Q: What chemical problem does this site on a Rieske domain-containing protein from Mortierellaceae pose?

A: It is mostly loops, mixing exposed backbone and charged side chains with nonpolar patches. A helical minibinder has to cover those patches while replacing the hydrogen bonds that polar groups give up with water. Nothing here is measured: a model predicts every structure and outcome.

Q: The target sequence is: MIKVIEIPQPGRYPPQKRIAVSFFHNKWYAFINICPHQGSALSRGTMTDIEDMGIVWGAGVTCSLHSWTFDVSSGQSDSTRFVIDTHDVKEIDGHVFVSEKPKNGHIAGPRRDFGGREMN

The 89-residue starting binder is: HLLNEAELRAEFDQLIERLAALVRENRSRLRSERDAHRLIDGLAAIFEESAGRFYERFPGDPLVFSRHYWAAHDRYSDILEEVMAIVRQ

Here is the predicted structure of the unmutated complex.
Amino acid sequence: MIKVIEIPQPGRYPPQKRIAVSFFHNKWYAFINICPHQGSALSRGTMTDIEDMGIVWGAGVTCSLHSWTFDVSSGQSDSTRFVIDTHDVKEIDGHVFVSEKPKNGHIAGPRRDFGGREMN
Amino acid sequence: HLLNEAELRAEFDQLIERLAALVRENRSRLRSERDAHRLIDGLAAIFEESAGRFYERFPGDPLVFSRHYWAAHDRYSDILEEVMAIVRQ
């Protein structure tokens, strides 16, 4: 199950960002709730393992529309040059906290927020 | 013309109704996932451009804008899933 929260994004569009938050294989993940392809909510997608050669290298979220999978740590996908923002998550005393800043700001690639002035 | 909150809500409502109408008008042409993706590309472009213009035209509280934006985005996401459901039957 993928939950959705809103966090502030001052000086940025939209001013409140929606973040999908998922507990998957005993780990918390958080990422922007907009697929950069066609703007659907990624929370409607599916968490999956990123696997190569029978080895699980990480976790991804697969968009329900085109089955594009984004790595929920790096924000990168083999299907597109777009990168999704990913965020740090921690659980303290049964409460889940999500960072305001993306953890993957250093990863090159355009972000897309469907109405922002800072596209590409 | 700058928008107040009621006008902003009306603009987002009209946007979503326009997208829904485009789906209804093109329903009979949706025979494959390729057809669906082409329609959705158009819907995405309209939503992206319109929402950006509404933001530029709304000088009010950013939290108010965000409330209306995300309500519209939920409806937009529903429309996209409807289009895909038509071709995946």

What do the binder mutations H37D and S77T do together?

A: The design ranks higher and becomes the running best. On helix 2, D37 keeps the histidine's hydrogen bonds to target Q38 and H66 but no longer rests against H66. On helix 3, T77 keeps the serine's contacts with target A41 and R44 and adds S40, perhaps through its extra methyl. Neither mutation can be credited alone.

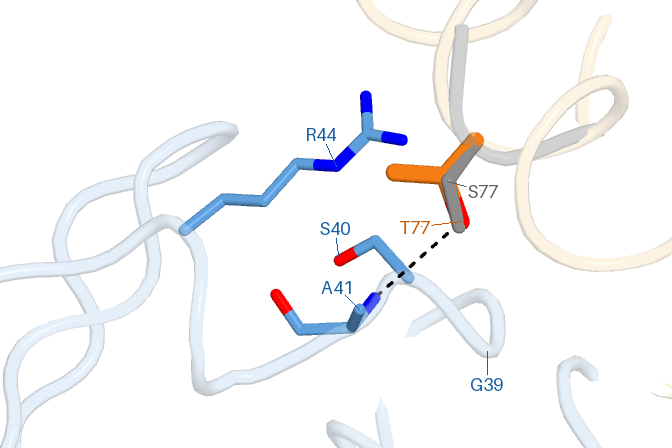
S77T near target S40, A41 and R44, with the old side chain gray, the new one orange and target residues blue. Each close-up shows one of several predicted models, with close polar atoms joined by dashes; the text goes by what most predictions agree on, which may be fewer bonds.

Q: What about Y69Q, on helix 3?

A: Computed binding drops sharply. The tyrosine lies against target P14, and a polar amide probably covers that proline poorly. The model cannot place this variant reliably, so its contacts are unknown.

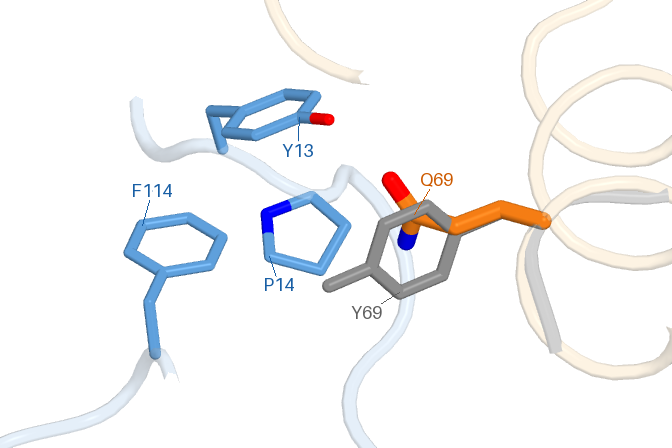
Y69Q laid onto the earlier design's pose, beside target Y13, P14 and F114.

Q: And P62M, on the same helix?

A: It ranks lower. Both residues touch target P15, while elsewhere binder Y55 gains target M119 and binder M84 loses target H66. Proline's rigidity may help shape the helix, but the contacts give no clear cause.

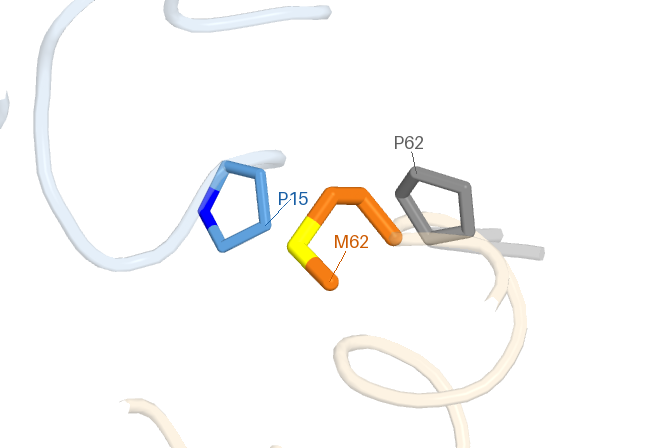
P62M beside target P15.

Q: How does I46L fare, on helix 2?

A: The ranking is about the same, and the mutation is not kept. Neither residue contacts the target consistently.

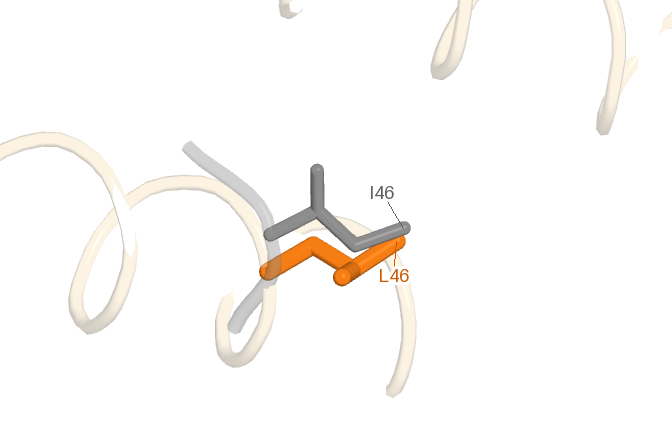
I46L, with no target residue close enough to draw.

Q: What comes of S66N, on helix 3?

A: Computed binding holds level, so serine stays. Asparagine keeps its contacts with target Q16, including the bond to the backbone, and adds hydrogen bonds to target E6 and Q16. These may only replace bonds to water.

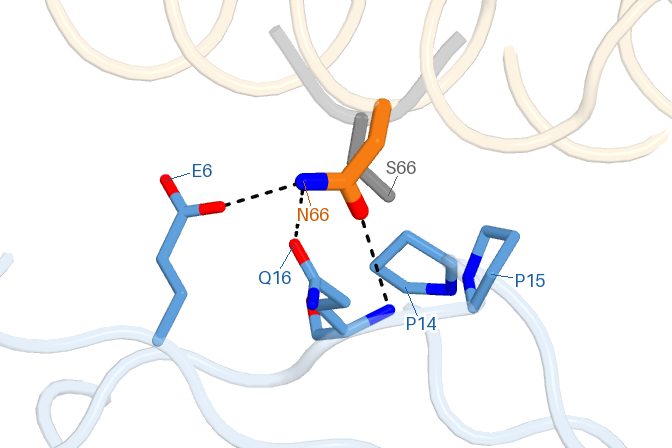
S66N among target E6, P14, P15 and Q16.

Q: What does D37G do?

A: It ranks below the running best. Glycine retains the backbone hydrogen bond to target Q38 but has no side chain to bond with target H66. That loss, or glycine's tendency to loosen helices, could be responsible.

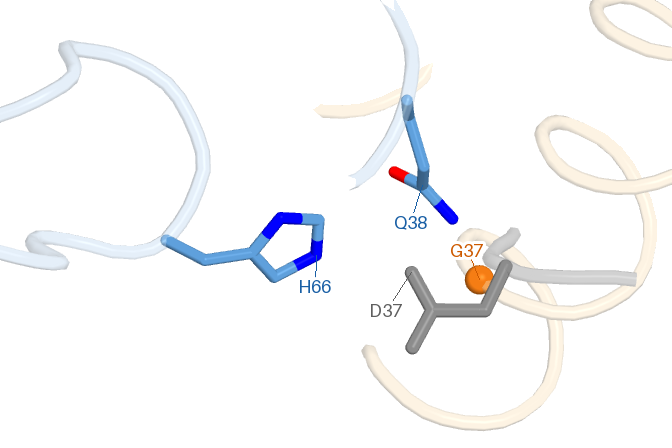
D37G beside target Q38 and H66.

Q: And H73S, on helix 3?

A: Computed binding goes down. The histidine fits against target I34 and A41 and hydrogen-bonds to the backbone of target G39. Serine holds none of these contacts, presumably because it is too short.

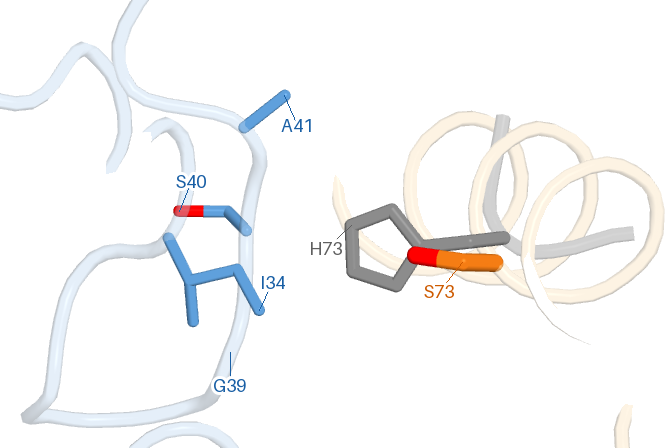
H73S near target I34, G39, S40 and A41.

Q: What happens with Y76A, one turn along?

A: The design ranks far lower. The tyrosine hydrogen-bonds to the backbone of target Q38, which alanine's methyl cannot do. The variant's placement is too uncertain to tell whether the bond or the ring matters more.

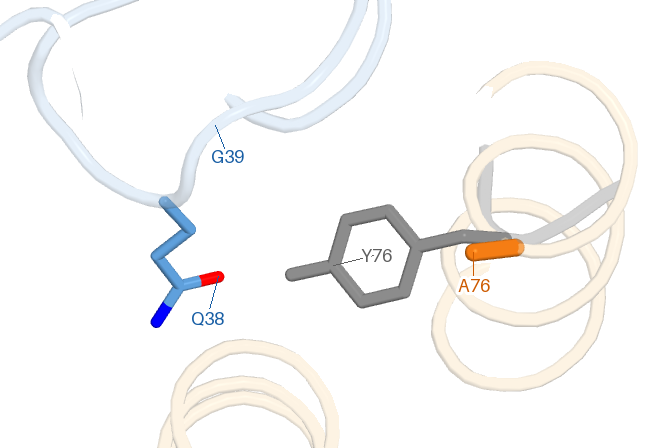
Y76A beside target Q38 and G39.

Q: The next step pairs Y55R on helix 2 with F65Y on helix 3. What follows?

A: The ranking hardly moves, and neither is kept. Both positions still touch target Y13 but lose P15. R55 reaches target R117 and bonds to the backbone of G115, while binder A51 and G52 lose their backbone bonds to Y13. Gains and losses may cancel.

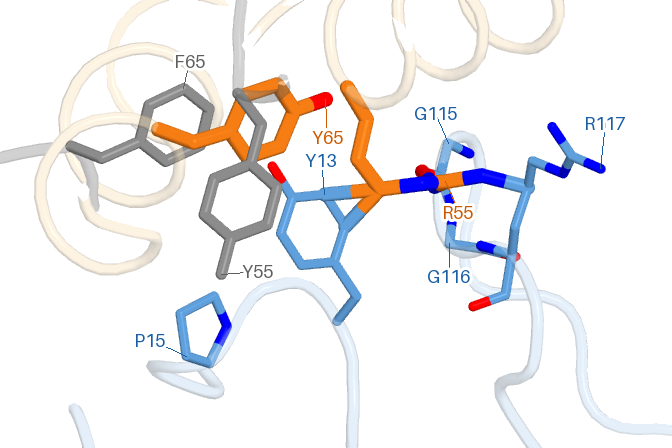
Y55R and F65Y near target Y13, P15, G115 and R117.

Q: What about E48W, on helix 2?

A: Computed binding rises greatly, making this the new running best. The glutamate touches target F114 and G115, whereas tryptophan spans target I34, G39 and F114. Its broad ring probably buries nonpolar surface that a carboxylate suits poorly.

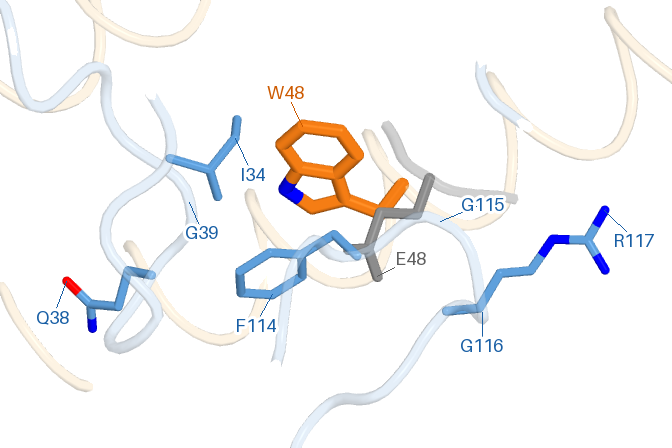
E48W among target I34, G39, F114 and G115.

Q: And Y69W?

A: It ranks far lower. Tryptophan keeps the tyrosine's contacts with target Y13 and P14 and adds a hydrogen bond to Y13. However, binder G52 and E56 lose their links to target R117, and binder W70 loses target E6. The larger ring may push its neighbours out of position.

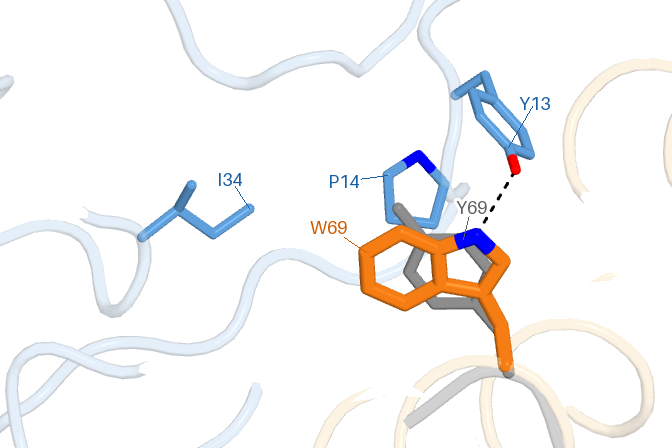
Y69W near target Y13, P14 and I34.

Q: How does Y69D compare?

A: Computed binding falls. Aspartate touches and hydrogen-bonds to target Y13 but leaves P14, and binder A51 and G52 lose their backbone bonds to Y13. As with glutamine, a polar group seems ill suited to this patch.

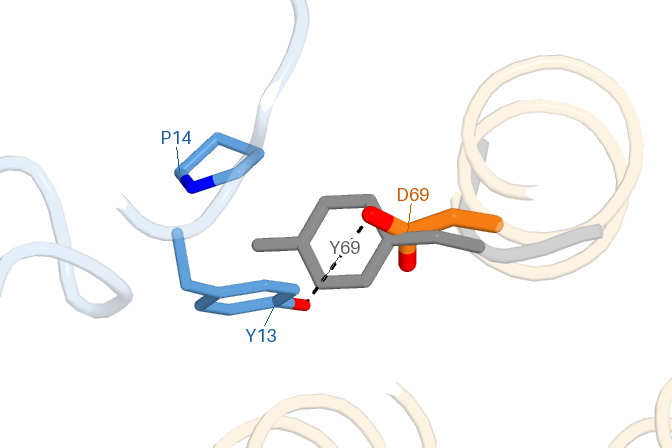
Y69D beside target Y13 and P14.

Q: What does D74T do, on helix 3?

A: The ranking drops steeply. Threonine keeps the backbone hydrogen bond to target R44 but loses the aspartate's salt bridge with target R18. That charge pair is probably a major anchor.

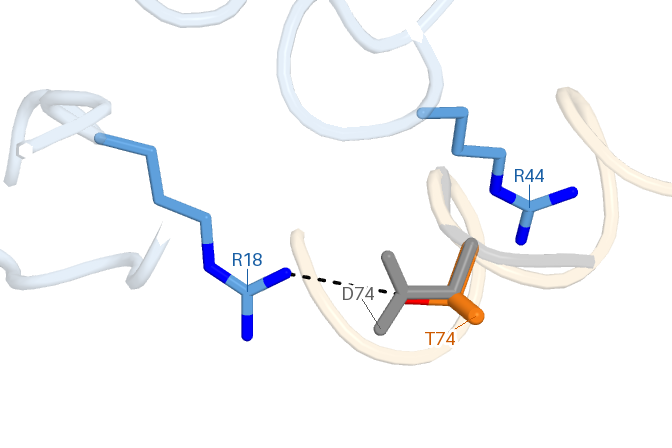
D74T near target R18 and R44.

Q: What about Y69L?

A: It ranks about level with the running best and is not kept. Leucine gives up target Y13 but still covers P14, suggesting that an aromatic ring is optional here.

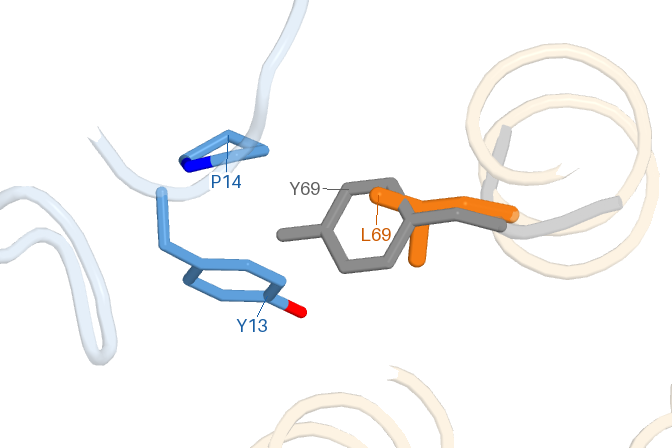
Y69L beside target Y13 and P14.

Q: And Y69M?

A: Computed binding is essentially unchanged, and tyrosine stays. Methionine also touches only target P14. Across the variants, the position appears to want nonpolar contact with that proline, without tryptophan's bulk.

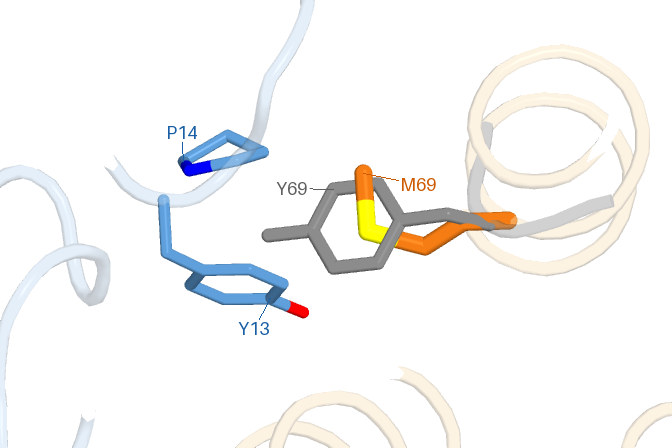
Y69M beside target Y13 and P14.

Q: What comes of I40L, on helix 2?

A: It ranks higher and becomes the running best. Both residues lie against target Q38, but binder A44 now joins them there, while binder G52 loses a backbone bond to target R117. Leucine's shape or greater helix preference may help, though the contacts leave this open.

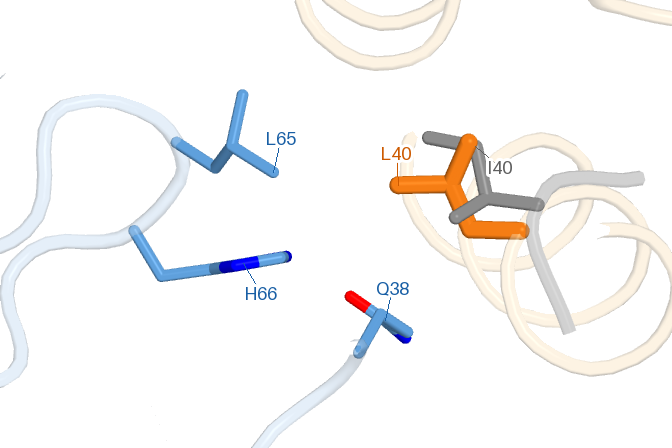
I40L near target Q38, L65 and H66.

Q: And W48E together with E56N, also on helix 2?

A: Computed binding goes down. E48 keeps target F114, forms a salt bridge with R112 and makes a backbone bond to Y13, but it loses the tryptophan's contacts with I34, G39 and M119. Position 56 has no lasting target contact before or after. This step cannot separate the two, but the earlier E48W result points to the lost ring.

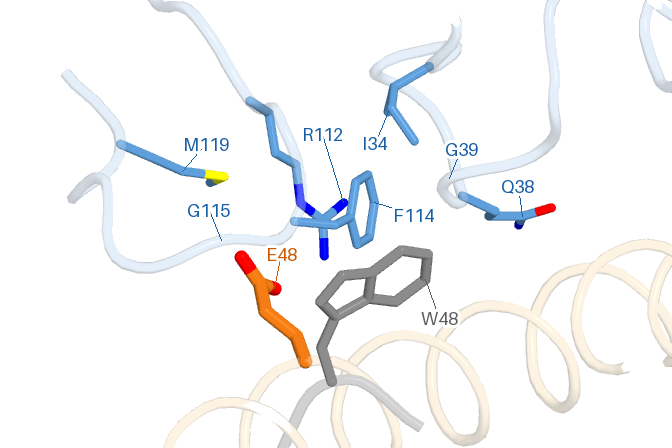
W48E among target I34, G39, R112, F114 and M119.

Q: Which design is best overall?

A: The one carrying H37D, I40L, E48W and S77T. It ranks far above the start, and its interface is predicted with confidence.

Its sequence is: HLLNEAELRAEFDQLIERLAALVRENRSRLRSERDADRLLDGLAAIFWESAGRFYERFPGDPLVFSRHYWAAHDRYTDILEEVMAIVRQ

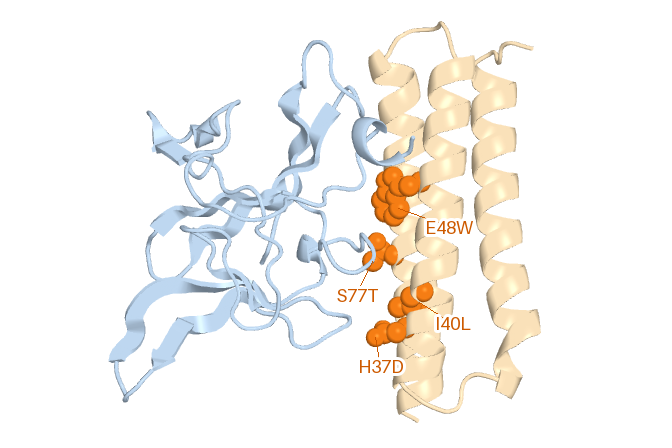
The final complex, with the target pale blue, the binder pale orange and side chains that differ from the start as orange spheres.

Q: So what does this target want from a binder?

A: The predictions favor a large aromatic at binder position 48 over target I34, G39 and F114, and an acid at 74 facing target R18. At 69 they favor tyrosine, leucine or methionine against target P14. They also favor side chains long enough to bond with the target's loop backbone, as binder H73 does with G39 and binder Y76 with Q38. Around these, they favor leucine at 40, proline at 62, and D37 with T77 as a pair. Binder W70, D78 and E81 also line the modelled interface, the two acids pairing with target R44, but no step tests them.

The changes to avoid are glutamine, aspartate or tryptophan at 69, small residues at 37, 73 or 76, and removing the charge at 74. Extra hydrogen bonds alone, as at 66, need not raise predicted binding.